The target is nuclear receptor 2C2-associated protein from Ostreidae, possibly a single domain of it.

Target sequence: MTTCLTNKKTGLRVSSVLRRAVKEFGPKHLVDDEEDTCWNSDQGSPQWIEVDLDSVSNVEEIQIRFQGGFAGKDCCIQMTDVENVQHLIMEFYPEDVNSLQSFKLPKVTSLKKFKIIFNNSTDFFGRITIYELKIIGDPM

Starting minibinder: MRKMTKKAFKIIIDEDFENIKNEEIKEEFKKLFLDPVDKPEISDEELDKLIKKHNKFLKEKLSQ

Predicted starting complex, target first:
Amino acid sequence: MTTCLTNKKTGLRVSSVLRRAVKEFGPKHLVDDEEDTCWNSDQGSPQWIEVDLDSVSNVEEIQIRFQGGFAGKDCCIQMTDVENVQHLIMEFYPEDVNSLQSFKLPKVTSLKKFKIIFNNSTDFFGRITIYELKIIGDPM
Amino acid sequence: MRKMTKKAFKIIIDEDFENIKNEEIKEEFKKLFLDPVDKPEISDEELDKLIKKHNKFLKEKLSQ
Repeated sequence: MTTCLTNKKTGLRVSSVLRRAVKEFGPKHLVDDEEDTCWNSDQGSPQWIEVDLDSVSNVEEIQIRFQGGFAGKDCCIQMTDVENVQHLIMEFYPEDVNSLQSFKLPKVTSLKKFKIIFNNSTDFFGRITIYELKIIGDPM
Repeated sequence: MRKMTKKAFKIIIDEDFENIKNEEIKEEFKKLFLDPVDKPEISDEELDKLIKKHNKFLKEKLSQ
């Protein structure tokens, strides 16, 4: 059954947090379902989110809501296998808007731990602001 | 609606102000963003307009 694979307990790490103020701007806000919270990165590129799902799952789609003006540009998903080799899963190219955007994987892929990488930002200084992240698929 | 908080935006524009080297651009930035954001009763709609204006400003003034 296709469902959202992320929840409030999902393992999340990020490249940076604005002023290192994790409680206010940190990665838990990506999955807390609060309307007025978000992850705010620090300056610089690239920025990234590392997701550690509850279990190996068949991932079909990611959904991201950015703040327009702080959206990812030239983005990709990568995973690192048990031999510590990185594999490109897909590239994706968000619009610079506030709406929830969906990015379907080219193939349904079994993933547990992976990175969503924002190689650039629509912000001149490289910052990313994300209100919401959903990983859609089937738990195995 | 989901929106960046005033606190986050204020931190962002304070850092941008420190990073801008051209004094004329720096003064214009202050008038357009720092002075208005310090008003205590800025609405969510006004803040959203400032955020969009800020992104456009940086692209137009600092892309050279």

All structures and binding outcomes here are predictions, with no experimental measurements behind them.

In the starting binder, the first template, Ala8 rests against target Phe25, and Leu58 against target Phe124 and Phe125. Is it true that p.Ala8Glu/p.Leu58Ala would leave binding unaffected?

Prediction: No, binding would drop sharply. Glu8 still meets Phe25, but Ala58 only grazes Phe124. Lost hydrophobic packing and a charge beside an aromatic ring may both contribute.

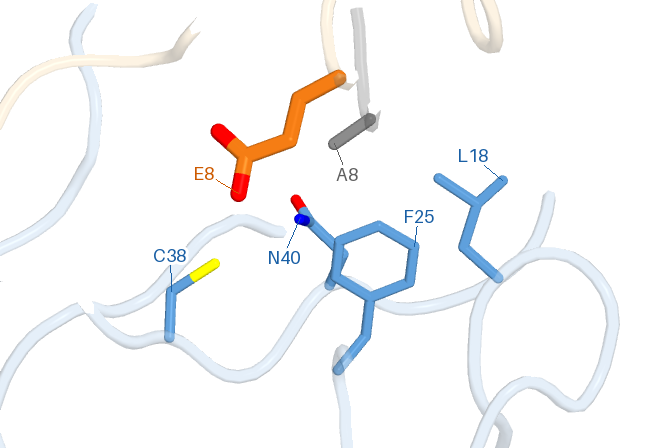
p.Ala8Glu, old side chain gray and new orange, with target Leu18, Phe25, Cys38 and Asn40 in blue. Dashes in these pictures mark polar contacts in a single prediction; the description keeps to bonds found in a majority of the models.

Binder Glu15 forms a salt bridge with target Arg19, while binder Asn55 hydrogen-bonds to the target backbone at Gly69 and Thr122. What's the verdict on p.Glu15Tyr/p.Asn55Lys?

Prediction: Unfavourable, with much weaker binding. The variant cannot be placed reliably on the target, so no contacts explain the loss.

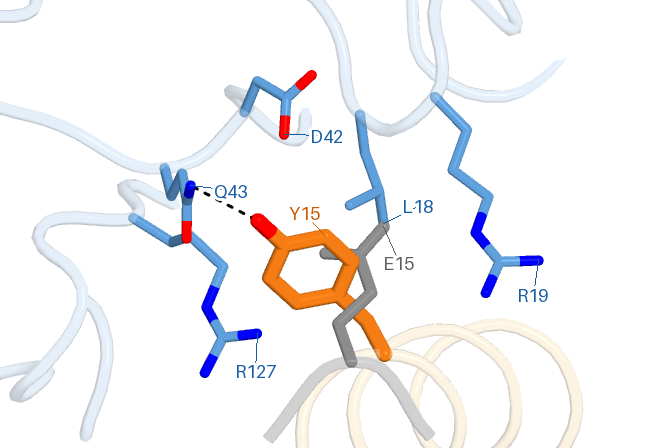
p.Glu15Tyr with target Arg19, Asp42 and Arg127.

Near Asn55 and its backbone bonds, binder Leu62 lies against target Phe124 and Phe125. Does p.Asn55Leu/p.Leu62Phe favour binding or disfavour it?

Prediction: Strongly disfavours it. Leu55 touches target Gly69, but its side chain cannot hydrogen-bond, and Phe62 reaches only Phe124. Either change could loosen the binder's third helix.

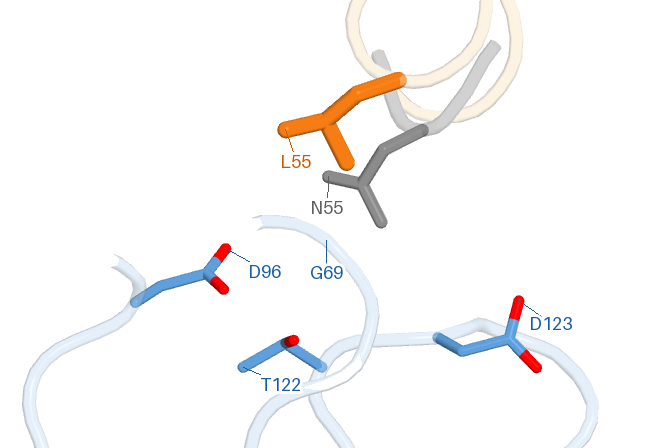
p.Asn55Leu with target Gly69 and Thr122.

Binder Asp48 grazes target Gln67, two turns from the backbone-bonding Asn55. True or false: p.Asp48Phe/p.Asn55His strengthens binding.

Prediction: False; binding is essentially unchanged, and the template stays. Phe48 meets target Asn98, while His55 lies against target Gly69 and Thr122 and hydrogen-bonds to Asp96, perhaps offsetting the lost bonds.

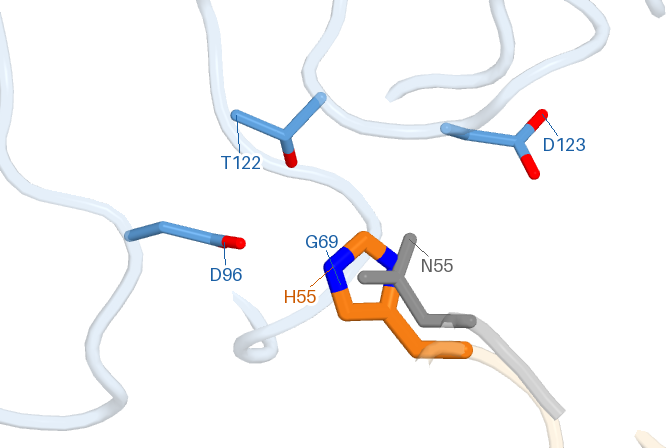
p.Asn55His with target Gly69, Asp96 and Thr122.

Binder Met1 brushes target Glu35 and Asp36, and binder Ile51 sits against target Gln67 and Phe70. Would p.Met1His/p.Ile51Asn outcompete the template?

Prediction: No, plausibly it would lose. His1 makes no lasting contact, and Asn51 bonds to the backbone of target Gly68, apparently a poor exchange for hydrophobic packing.

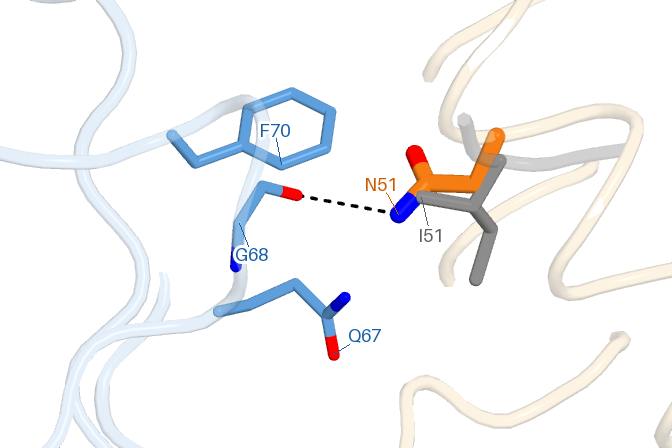
p.Ile51Asn with target Gln67, Gly68 and Phe70.

Binder Asn19 just reaches target Gln43, while Asn55 holds the target backbone. Is it true that p.Asn19Lys/p.Asn55Asp would leave binding unaffected?

Prediction: Yes, essentially, and neither mutation is kept. Lys19 hydrogen-bonds to Gln43 and leans on target Phe125. Asp55 loses the backbone bonds and sits near negatively charged target Asp96, so gain and loss may cancel.

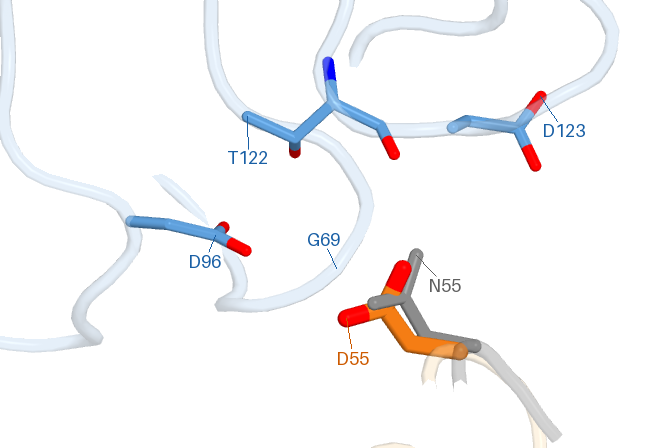
p.Asn55Asp with target Gly69, Asp96 and Thr122.

Binder Met4 and Ile51 both touch target Gln67 and Phe70; Met4 also meets target Thr129 and makes a backbone hydrogen bond with Tyr131. What's the verdict on p.Met4Trp/p.Ile51His?

Prediction: Unfavourable, with weaker binding. Trp4 loses Thr129, and His51 leaves Phe70 while hydrogen-bonding to target Gln67 and Gly68. Polar bonds again seem not to replace packing.

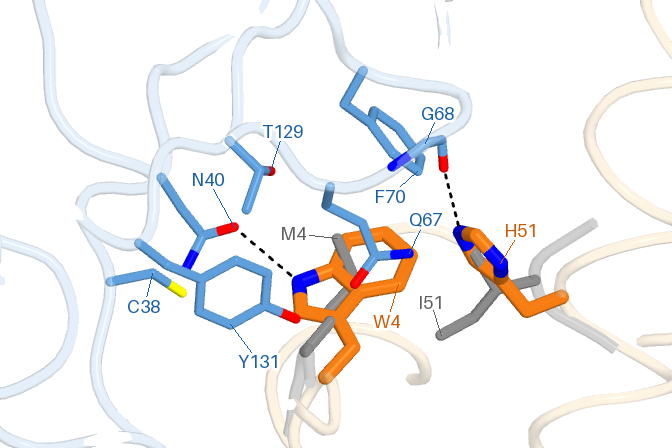
p.Met4Trp/p.Ile51His with target Gln67, Phe70, Thr129 and Tyr131.

Binder Met4 lies against the target's Phe70 patch, and Leu58 against target Phe124 and Phe125. Does p.Met4Leu/p.Leu58Ile favour binding or disfavour it?

Prediction: Strongly disfavours it. Leu4 has no stable contact, and Ile58 loses Phe125. Both remain hydrophobic, suggesting that shape matters at one or both sites.

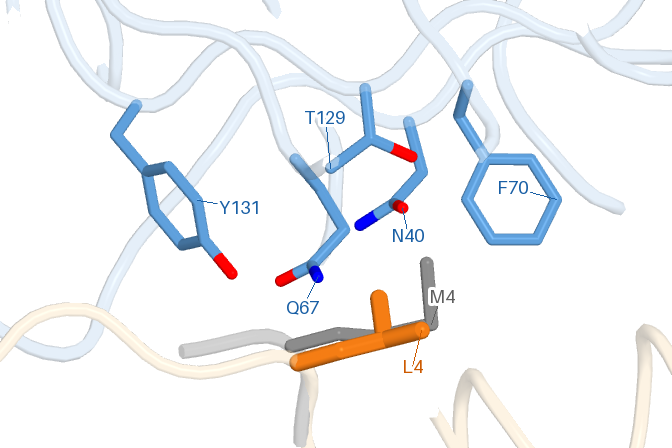
p.Met4Leu with target Gln67, Phe70 and Tyr131.

Binder Arg2 pairs with target Glu132 and touches Glu35, Arg65 and Tyr131; binder Asn55 grips the target backbone. True or false: p.Arg2Gln/p.Asn55Asp strengthens binding.

Prediction: False; binding gets weaker. Gln2 hydrogen-bonds to Glu35 and Arg65 but forfeits the salt bridge, and Asp55 again approaches target Asp96. Relieving repulsion from Arg65 apparently cannot cover these costs.

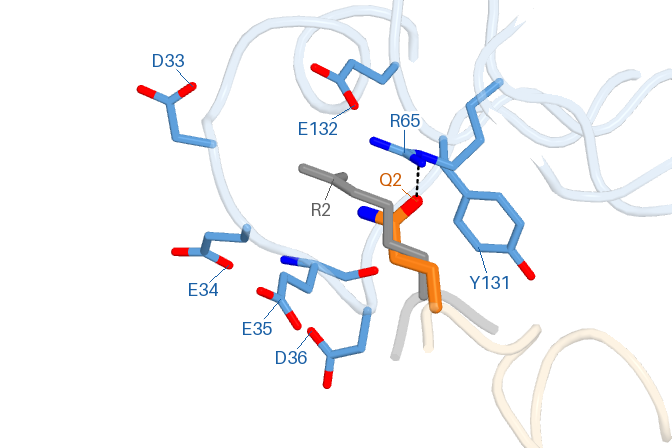
p.Arg2Gln with target Glu35, Arg65, Tyr131 and Glu132.

Binder Asn19 skims target Gln43, and Lys59 skims target Asp96 and Thr122. Would p.Asn19Lys/p.Lys59Arg outcompete the template?

Prediction: Yes, plausibly it would, and it becomes the template. Lys19 engages target Gln43 and Phe125, despite nearby Arg127, and Arg59 hydrogen-bonds to the Thr122 backbone. Either may help, this time with binder Asn55 intact.

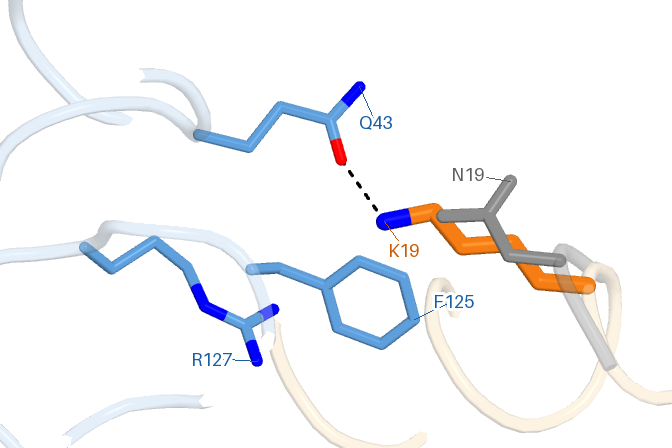
p.Asn19Lys with target Gln43, Phe125 and Arg127.

Binder Lys19 now holds target Gln43 and Phe125, while Ile51 covers target Gln67 and Phe70. Is it true that p.Lys19Ser/p.Ile51Arg would leave binding unaffected?

Prediction: No, binding would fall steeply. Ser19 retains only Phe125, and Arg51 finds no steady partner. A long, charged side chain probably suits isoleucine's niche poorly, though the lost Gln43 bond may also matter.

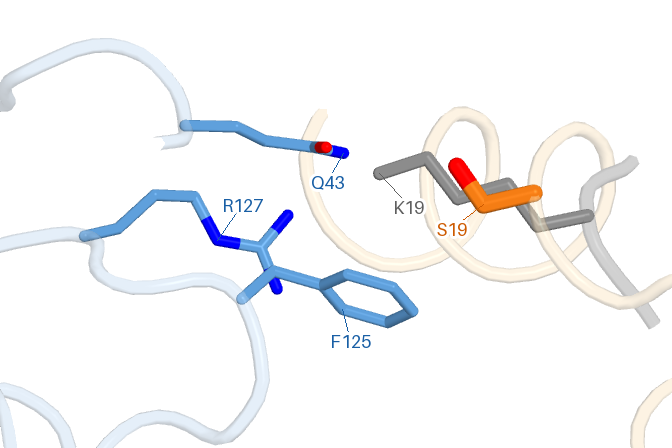
p.Lys19Ser with target Gln43, Phe125 and Arg127.

Binder Lys3 brushes target Asp36, Gln67 and Tyr131, while Leu62 spans target Phe124 and Phe125. What's the verdict on p.Lys3Arg/p.Leu62Met?

Prediction: Unfavourable, with weaker binding. Arg3 gains a backbone bond to Tyr131, but Met62 loses Phe125 and binder Asn55 leaves target Gly69, suggesting a less well seated third helix.

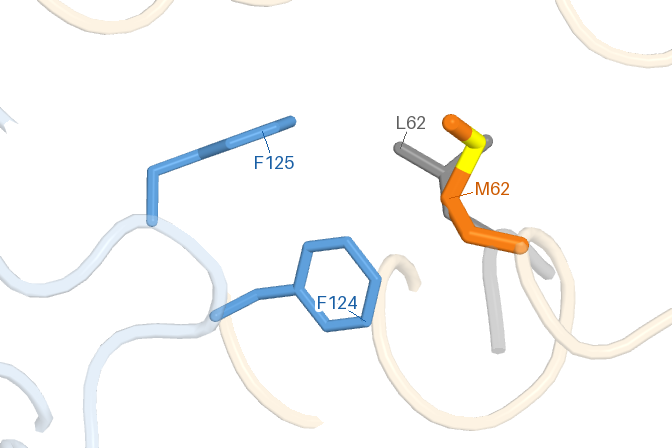
p.Leu62Met with target Phe124 and Phe125.

Binder Met4 contacts target Gln67, Phe70, Thr129 and Tyr131, whereas binder Glu24, in the second helix, has no lasting target contact. Does p.Met4Gly/p.Glu24Asp favour binding or disfavour it?

Prediction: Favours it, and both mutations join the template. Gly4 only grazes target Phe25 and Asp36, and Asp24 stays unengaged. However, binder Arg2, Ala8 and Phe9 gain packing against target Asp36, Asn40 and Phe70, respectively. Removing bulk may let the first helix settle differently.

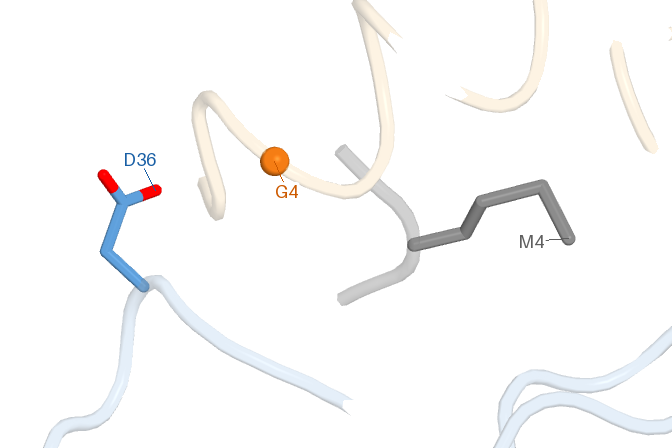
p.Met4Gly with target Asp36, the old binder overlaid on the new pose.

Binder Gly4 scarcely meets the target, while Lys7 touches target Phe25 and forms a salt bridge with target Glu24. True or false: p.Gly4Tyr/p.Lys7Arg strengthens binding.

Prediction: False; binding is essentially unchanged, so the template stands. Arg7 preserves lysine's partners, and Tyr4 reaches target Glu24 and Thr37, perhaps balancing binder Ala8's loss of target Asn40.

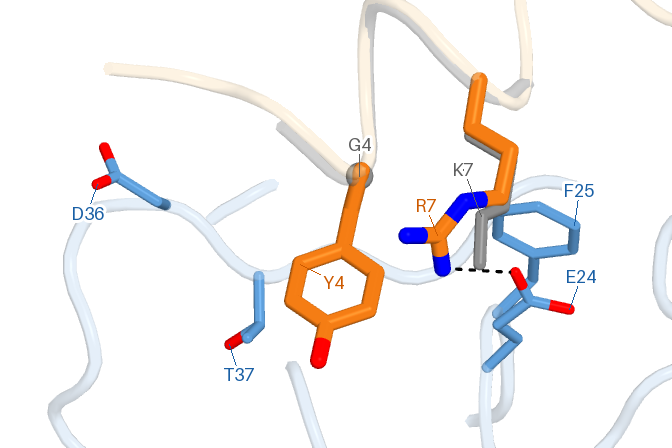
p.Gly4Tyr/p.Lys7Arg with target Glu24, Phe25 and Thr37.

Binder Ala8 nestles against target Phe25 and Asn40, and Ile11 against target Leu18, Arg19 and Phe25. Would p.Ala8Gly/p.Ile11Val outcompete the template?

Prediction: No, plausibly it would lose badly. Both smaller residues hardly reach the target, and binder Lys7 loses its salt bridge. Trimming probably leaves gaps, and glycine may also destabilise the helix.

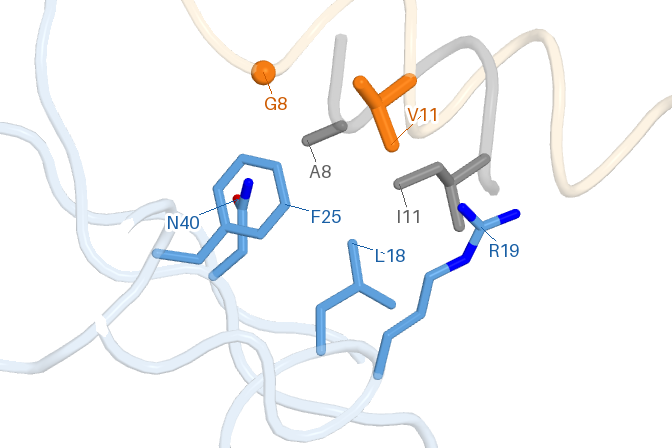
p.Ala8Gly/p.Ile11Val with target Leu18, Arg19, Phe25 and Asn40.

Binder Lys30, in the second helix, and Glu41, in a loop, make no persistent target contact. Is it true that p.Lys30His/p.Glu41Asn would leave binding unaffected?

Prediction: Yes, essentially unaffected. Neither replacement engages the target, which probably explains the tie, and neither is kept.

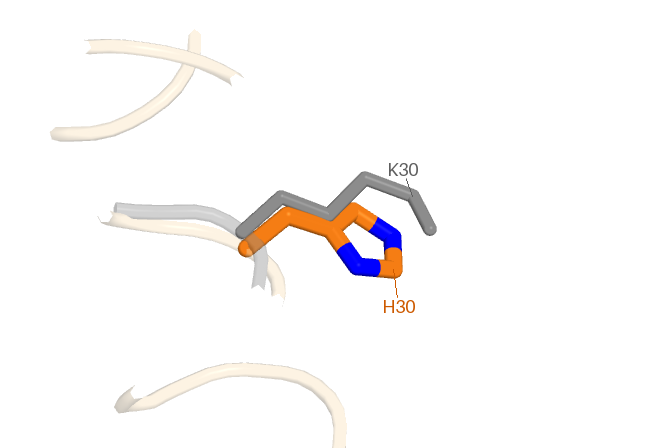
p.Lys30His, with no target residue close enough to draw.

Binder Glu15 pairs with target Arg19 but lies near target Asp42; binder loop residue Asn22 has no steady target partner. What's the verdict on p.Glu15Leu/p.Asn22Asp?

Prediction: Neutral. Binding is about the same, and the template stays. Asp22 remains unengaged, and Leu15 only brushes target Leu18 and Arg19. Relief from Asp42's repulsion may offset the lost salt bridge.

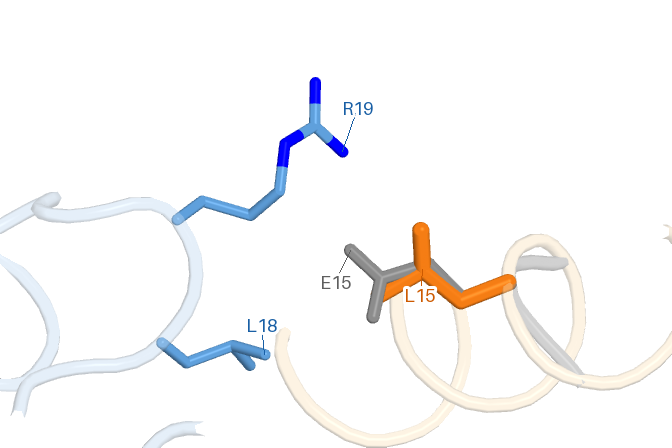
p.Glu15Leu with target Leu18 and Arg19.

Binder Met1 lightly touches target Asp36, and Glu15 still pairs with target Arg19. Does p.Met1Gly/p.Glu15Leu favour binding or disfavour it?

Prediction: Neither, it seems, and the variant is set aside. Gly1 and Leu15 make only glancing contacts, again suggesting that this salt bridge brings little net benefit.

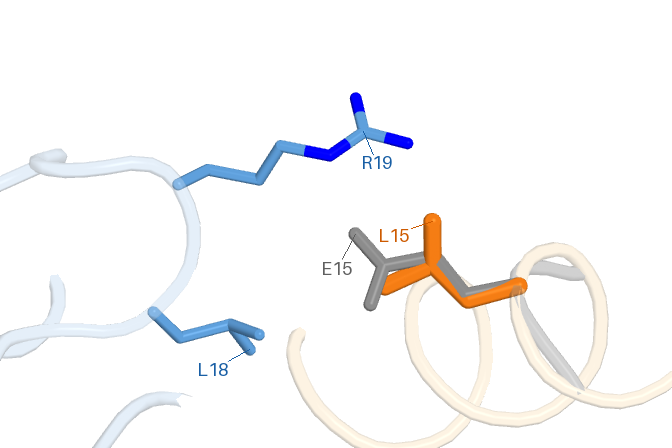
p.Glu15Leu with target Leu18 and Arg19.

The best design carries p.Met4Gly/p.Asn19Lys/p.Glu24Asp/p.Lys59Arg and is predicted to bind far better than the start: MRKGTKKAFKIIIDEDFEKIKNEDIKEEFKKLFLDPVDKPEISDEELDKLIKKHNKFLREKLSQ

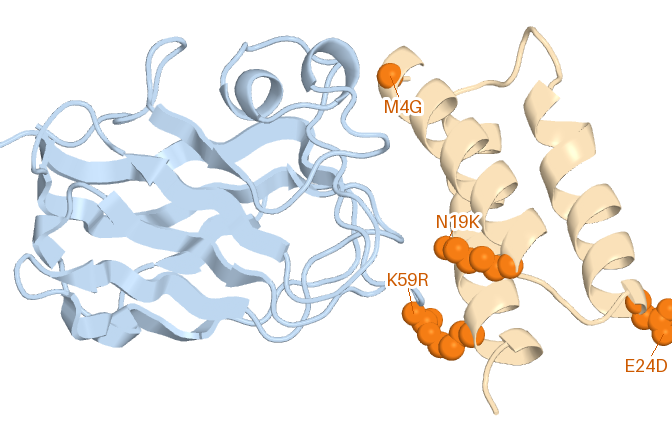
The final complex, target pale blue and binder pale orange, with side chains that differ from the start as orange spheres.

The predictions favour closely fitted hydrophobic side chains on the target's phenylalanines: binder Ala8 and Ile11 on Phe25, binder Phe9, Ile12 and Ile51 on Phe70, and binder Leu58 and Leu62 across Phe124 and Phe125. Around these, the preferred design pairs binder Lys7 and Asp16 with oppositely charged target Glu24 and Arg127, and offers hydrogen bonds from Lys19 to target Gln43 and from Asn55 and Arg59 to the target backbone. Binder position 4 appears to accept glycine or tyrosine, and position 15 glutamate or leucine.

Because mutations come in pairs, individual blame is uncertain. Still, the predictions argue against shrinking binder residues 8 and 11, making 51 polar, placing leucine or lysine at 55, or replacing the leucines at 58 and 62, even with similar hydrophobic residues.